# A nanobody against a MoaD/ThiS family protein

The target was a MoaD/ThiS family protein from Lutispora, possibly a single domain of it: MVKVRFFGMIRMKIKESSLEIEADSVSELLKKLPMMFAEIAPADLKNCIIYVNGTDIVKLKLYGTALKEGDEVQVFSPVAGG

The starting binder was a nanobody of 120 residues: DVQLVESGGGLVQPGGSLRLSCAASGDIASMKDLGWYRQAPGKQRELVATIDFLDETKYADSVKGRFTISRDNAKNTVYLQMNSLRPEDTAVYYCNAERLLAGLGTVNYWGQGTLVTVSS

Computed backbone of the complex, before any changes:
Amino acid sequence: MVKVRFFGMIRMKIKESSLEIEADSVSELLKKLPMMFAEIAPADLKNCIIYVNGTDIVKLKLYGTALKEGDEVQVFSPVAGG
Amino acid sequence: DVQLVESGGGLVQPGGSLRLSCAASGDIASMKDLGWYRQAPGKQRELVATIDFLDETKYADSVKGRFTISRDNAKNTVYLQMNSLRPEDTAVYYCNAERLLAGLGTVNYWGQGTLVTVSS
Repeated sequence: MVKVRFFGMIRMKIKESSLEIEADSVSELLKKLPMMFAEIAPADLKNCIIYVNGTDIVKLKLYGTALKEGDEVQVFSPVAGG
Repeated sequence: DVQLVESGGGLVQPGGSLRLSCAASGDIASMKDLGWYRQAPGKQRELVATIDFLDETKYADSVKGRFTISRDNAKNTVYLQMNSLRPEDTAVYYCNAERLLAGLGTVNYWGQGTLVTVSS
């Protein structure tokens, strides 16, 4: 299980600050969110900033970054301009 | 740098099929978007199909129901299955990969293209 924390617009839509999800990669985790929450469209996730254990995925393997049990993923959705 | 090499183009009769392949040197599982674009003589390059990191696909209206984009992350390859080809599909087809950069930017990588000619 991977702990996921939400910030910005996504958090306002889900109304939960965190949850636990089974996922082997960042892309797999993000694909599950629209399946779990009707309020979330895939387009809402295209421009989010993603951290894994405090590190931006741009410094890791981007959307292919592997996840393991106990990892923490932070999802920051933009609130400005939209 | 990511290098993209297209293959599978050629001459085909109307109603025929072709499968284009795009071999990538970089990890396509990491890309924000992967896609196929085409450019006919005298026209601007246009989007044909994309597949993003969420496996969401988008197609030009002119190809919907006839073309299918897919990827094989294990083979690091992007595909375009083209069915029911028409003369207006004649173009050079380009593979594209969009990579996320630090900050708000992205960078696009392009292949050299593969020619598809649909003619009787």

Let's begin with the site. On the target, helices supplied L30, K31, P42, K46, V58 and K61, loops supplied N47, L62 and Y63, and a strand supplied I49. The surface therefore mixed greasy side chains with positively charged lysines, and the nanobody met it with all three of its CDR loops. Positions are numbered sequentially along each chain, not by an antibody scheme.

All the structures and effects you'll hear about were computed rather than measured, and real binding may differ. Each mutant was made from the best design up to that point, which I'll call the working design, and was compared with it.

## CDR3 near the target's V58 and L62

We start with A102→Y in the binder's CDR3, where the alanine only grazed the target's V58. This mutation was predicted to diminish binding sharply, and it was dropped. The tyrosine lay against the target's D56, V58 and K59 and made a hydrogen bond to K59. Those contacts don't explain the loss, but they do show that touching more of the target need not make a better design.

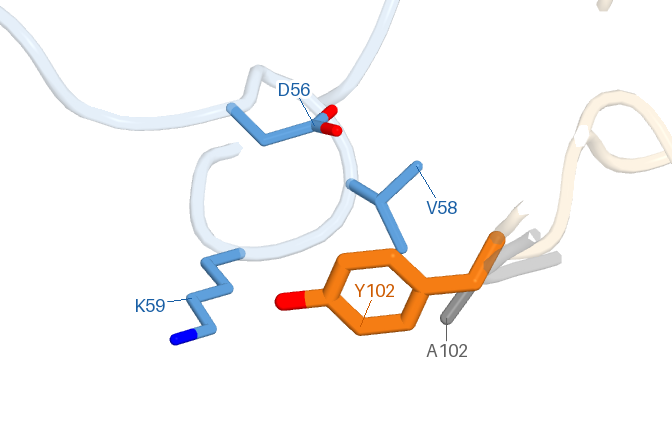
A102→Y beside the target's D56, V58 and K59, with the old side chain in gray, the new one in orange and target residues in blue. Throughout, dashed lines are the polar contacts of just the one model drawn; the text follows the consensus of the predictions, so the two can differ.

Next came R99→M, in the same loop. The binder's arginine had rested against the target's L62. The mutant outperformed the starting sequence in silico and became the working design. Methionine leaned on that same leucine, so the likely difference was chemistry: a flexible, nonpolar chain suits a leucine, and it spares the binder a positive charge facing a lysine-rich site.

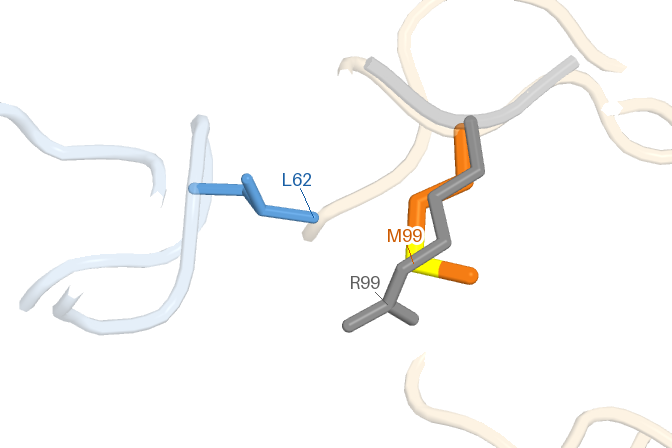
R99→M and the target's L62.

## CDR2 against the target's L30, K46 and Y63

In CDR2, the binder's F53 nestled among the target's L30, K46 and Y63. With F53→Q, the nanobody was expected to be a far weaker binder. The prediction found no reliable placement for this mutant, so I can't describe its contacts. Presumably a polar amide was a poor substitute for a hydrophobic ring among a leucine, a tyrosine and the carbon stem of a lysine.

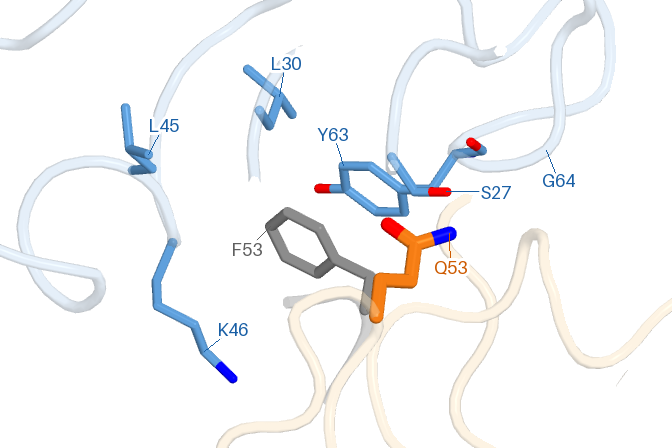
F53→Q laid onto the earlier design's pose, with the target's S27, L30, L45, K46, Y63 and G64.

What about F53→M, which put a nonpolar chain where the ring had met those same target residues? It underperformed the working design by a wide margin in silico. Methionine still reached the target's K46 and Y63 but no longer touched L30. That suggests being hydrophobic was not enough, and that the breadth and rigidity of the ring mattered too. The phenylalanine stayed.

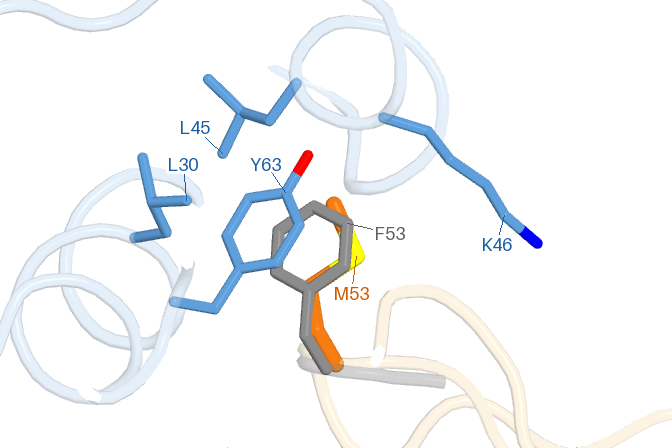
F53→M among the target's L30, L45, K46 and Y63.

## The rim at the target's V58

Back in CDR3, L101→Q replaced a binder leucine that just brushed the target's V58. Predicted binding was essentially unchanged, and the working design kept its leucine. The glutamine brushed V58 just as lightly. With so little contact, there was probably little to gain or lose by going from nonpolar to polar.

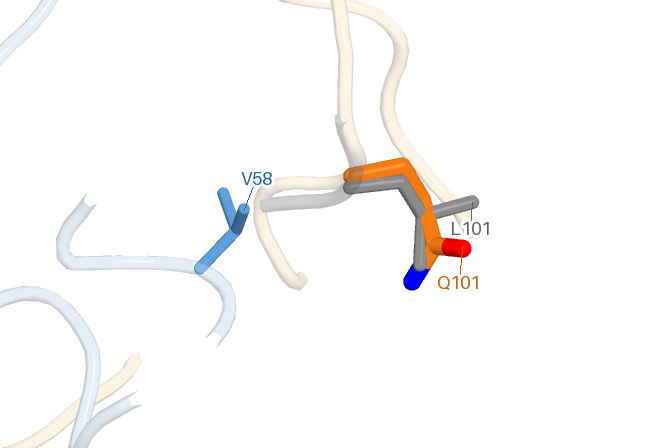
L101→Q near the target's V58.

## Around the target's K46

The mutation D33→I took us to CDR1, where the binder's aspartate formed a salt bridge with the target's K46. A large drop in binding was predicted, so the aspartate was retained. Isoleucine made no lasting contact with the target. The simplest reading is that the lysine lost a charged partner and received nothing in exchange.

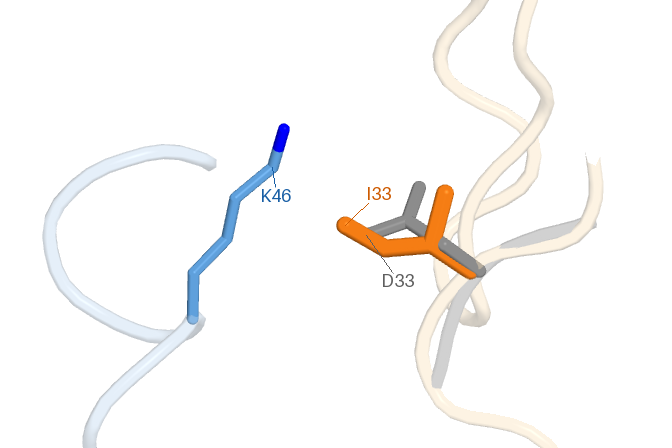
D33→I and the target's K46.

F53→Y added only a hydroxyl to the binder ring that sat against the target's L30, K46 and Y63. The result was expected to be a much weaker binder than the working design, and it was set aside. No dependable pose emerged. One plausible inference is that the ring's surroundings offered neither room nor a hydrogen-bonding partner for an oxygen at its tip.

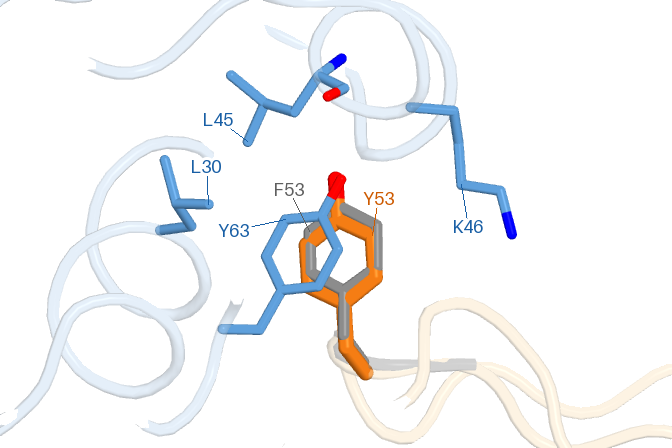
F53→Y with the target's L30, L45, K46 and Y63.

## The target's N47 and I49

Further along CDR3, the binder's L104 lay across the target's N47 and I49. Changing it, L104→F, was predicted to diminish binding, and the leucine remained. Phenylalanine held on to I49 but gave up N47. Elsewhere, the binder's K32 lost its hydrogen bond to the backbone of the target's K46, and the binder's D52 stopped packing against that lysine. The bulkier ring may have nudged the nanobody enough to loosen its hold nearby.

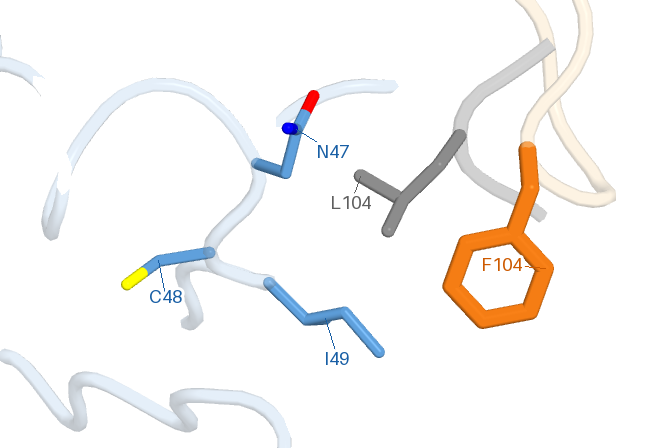
L104→F beside the target's N47, C48 and I49.

## CDR2 at the target's K31 and L30

Now consider D55→W in CDR2. The binder's aspartate both leaned on the target's K31 and formed a salt bridge with it. In silico, this mutant underperformed, and it was not carried forward. Tryptophan still lay against the lysine, but the salt bridge was gone. An aromatic face can interact favorably with a lysine, yet here it apparently did not replace an opposite charge.

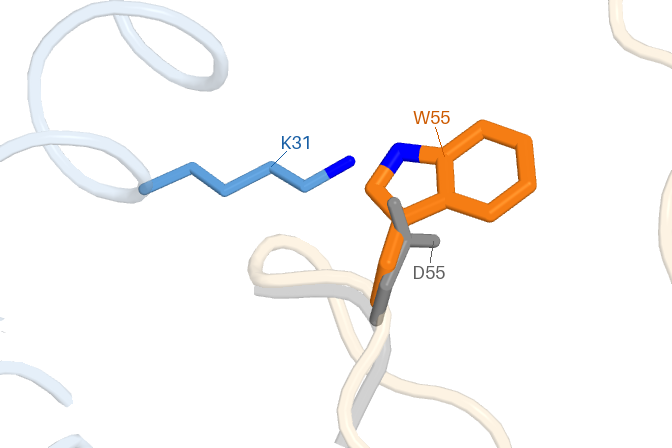
D55→W and the target's K31.

F53→I offered a branched aliphatic side chain in place of the binder ring that bridged the target's L30, K46 and Y63. Predicted binding fell steeply, and the mutation was discarded. The placement of the nanobody became too uncertain to read. Isoleucine is shorter than phenylalanine and branches close to the backbone, so, as with methionine, a greasy side chain of another shape probably could not fill the space.

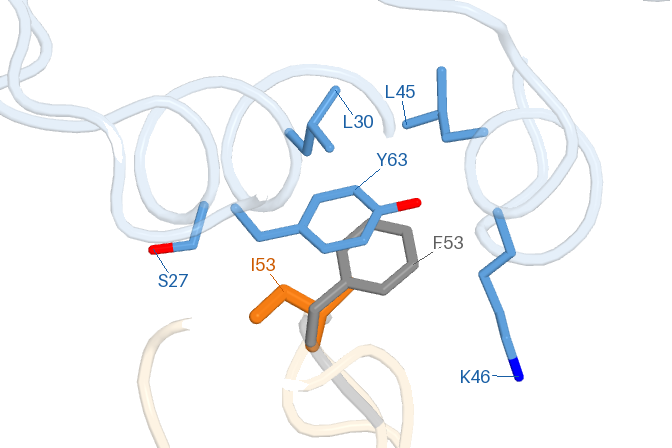
F53→I with the target's S27, L30, L45, K46 and Y63.

## Either side of the target's Y63

The target's Y63 had another hydrophobic neighbor in the binder's L100, in CDR3, which in the working design also touched the target's I57 and V58. The L100→F mutant was expected to be a far weaker binder, so leucine was kept. Here too there was no trustworthy pose. The space may have suited a compact aliphatic group, with a rigid ring too large to settle into it.

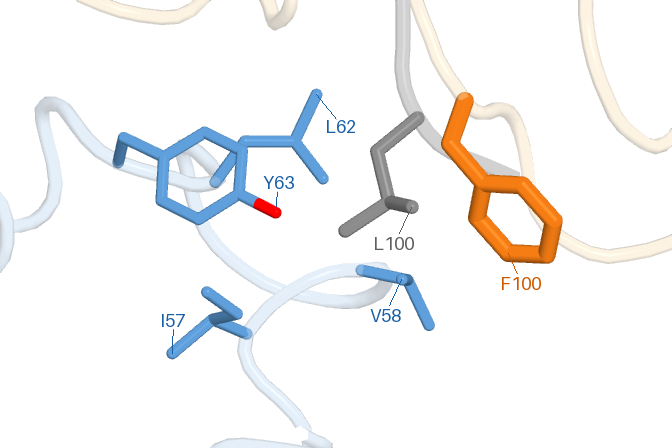
L100→F among the target's I57, V58, L62 and Y63.

With F53→R, a long, positively charged side chain replaced the binder ring beside the target's L30, K46 and Y63. This mutant greatly underperformed in silico and went no further. The prediction could not settle on a binding arrangement. Arginine would have removed the fitted ring and brought a like charge toward K46, and either could have contributed.

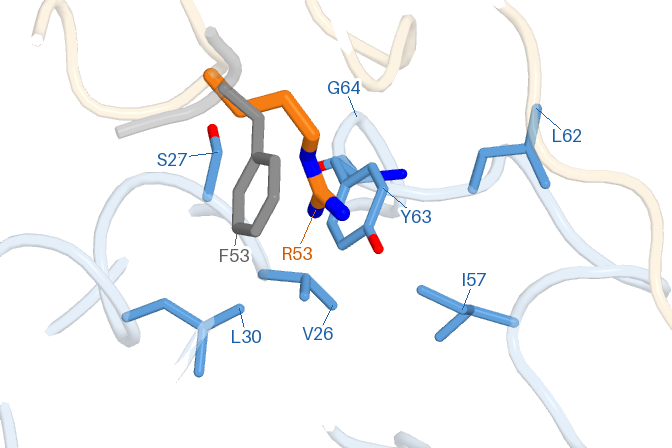
F53→R laid onto the earlier design's pose, with the target's V26, S27, L30, I57, L62, Y63 and G64.

## The outer part of CDR3

G105→R changed a binder glycine that had no consistent contact with the target. The mutation was predicted to boost binding, and it joined M99 in the working design. The arginine made no consistent contact either, so the interface doesn't explain the gain. Replacing a flexible glycine might have steadied the loop, but that is conjecture.

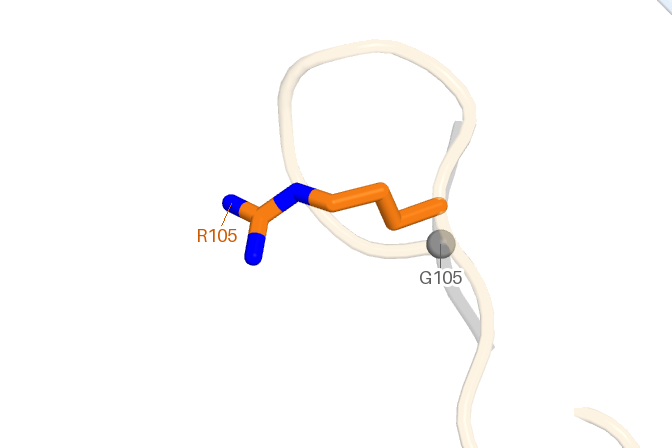
G105→R, with no target residue close enough to be drawn.

## CDR1, CDR2 and the target's K61 to G64 stretch

In CDR1, the binder's S30 made a hydrogen bond to the backbone of the target's K61 and touched L62. S30→R was predicted to diminish binding severely and was not adopted. Arginine kept the contact with L62 but lost the hydrogen bond. The binder's L100 now reached L62 as well, while the binder's R71 came close to the target's K31, pairing two positive charges. Perhaps the long side chain could not fit this close to the target's backbone without shifting the nanobody.

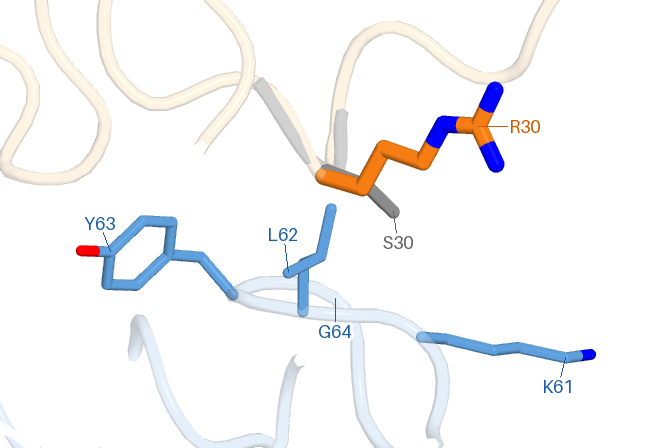
S30→R along the target's K61, L62, Y63 and G64.

F53→A trimmed the binder's ring, with its contacts to the target's L30, K46 and Y63, down to a methyl group. The expected result was a much weaker binder, leaving the working design as it was. Alanine touched only Y63, and probably left a gap by L30 and K46. Taken with the other substitutions here, this points to a need for phenylalanine's particular size, flatness and lack of polarity.

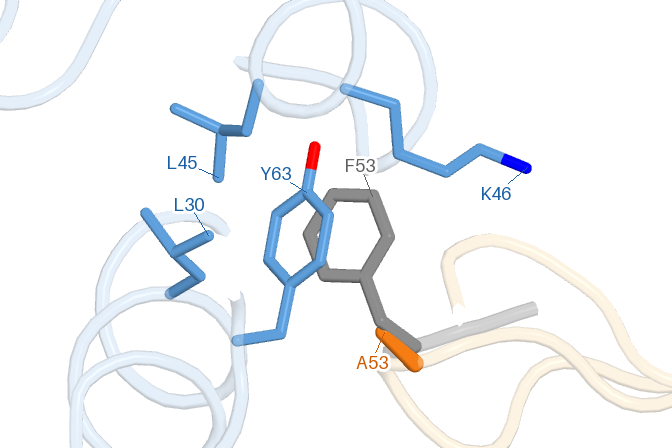
F53→A with the target's L30, L45, K46 and Y63.

S30→G removed the side chain of the binder serine that had bonded to the backbone of the target's K61 and rested on L62. This mutant outperformed the working design in silico and replaced it. The serine's contacts disappeared, and the glycine instead formed a backbone-to-backbone hydrogen bond with the target's Y63. Having no side chain may have let the two main chains approach more closely. That would also fit the arginine result, and it suggests that bulk mattered more than keeping the bond to K61.

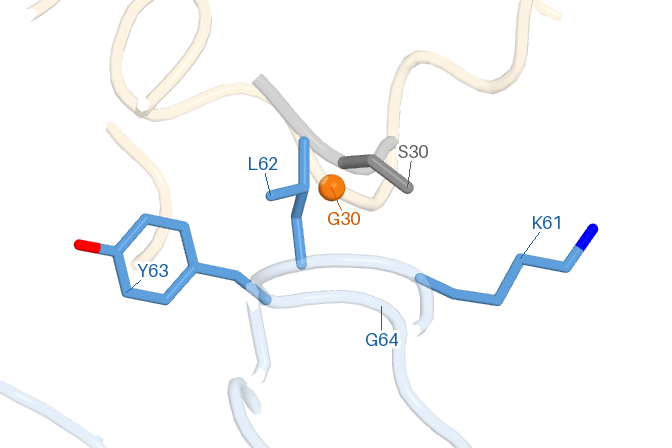
S30→G along the target's K61, L62, Y63 and G64.

## The whole interface

The best design overall carried R99→M, G105→R and S30→G: DVQLVESGGGLVQPGGSLRLSCAASGDIAGMKDLGWYRQAPGKQRELVATIDFLDETKYADSVKGRFTISRDNAKNTVYLQMNSLRPEDTAVYYCNAEMLLAGLRTVNYWGQGTLVTVSS

It was expected to be a far stronger binder than the starting nanobody, and its interface was predicted with confidence.

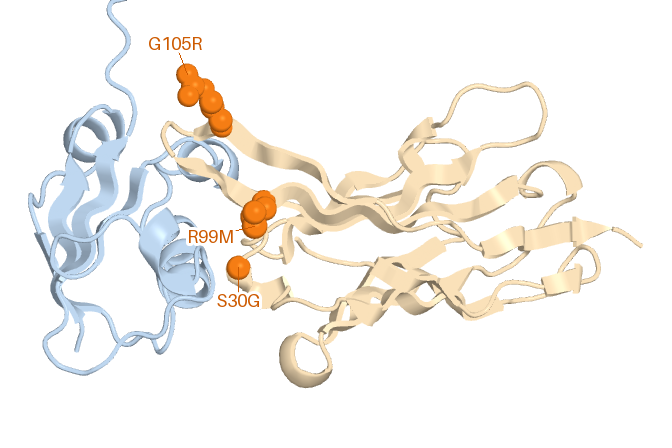
The final complex, with the target in pale blue, the binder in pale orange and the side chains that differ from the start as orange spheres.

So what did this target want from a binder? The predictions favored a closely fitted hydrophobic center. That meant phenylalanine at binder position 53, against the target's L30, K46 and Y63, and leucine at 100, against I57, V58 and Y63. Around it, they preferred methionine at 99 for the target's L62 and leucine at 104 for N47 and I49.

They also favored acidic partners for the target's lysines, with the binder's D55 for K31 and D33 for K46. The binder's D52 bridged to K46 as well, K32 bonded to its backbone, and L54 covered the target's L30, K31 and P42, though these positions were never varied. At binder position 30, glycine was preferred, apparently for a close backbone approach to the target's Y63. Arginine at 105 was favored without any direct contact, and position 101 tolerated glutamine.

The predictions argued against every replacement tried for the binder's F53, against trading salt bridges for hydrophobic bulk, against a long side chain at 30, and against aromatic rings at 100, 102 and 104. On this surface, they rewarded a matching shape and charge more than added size.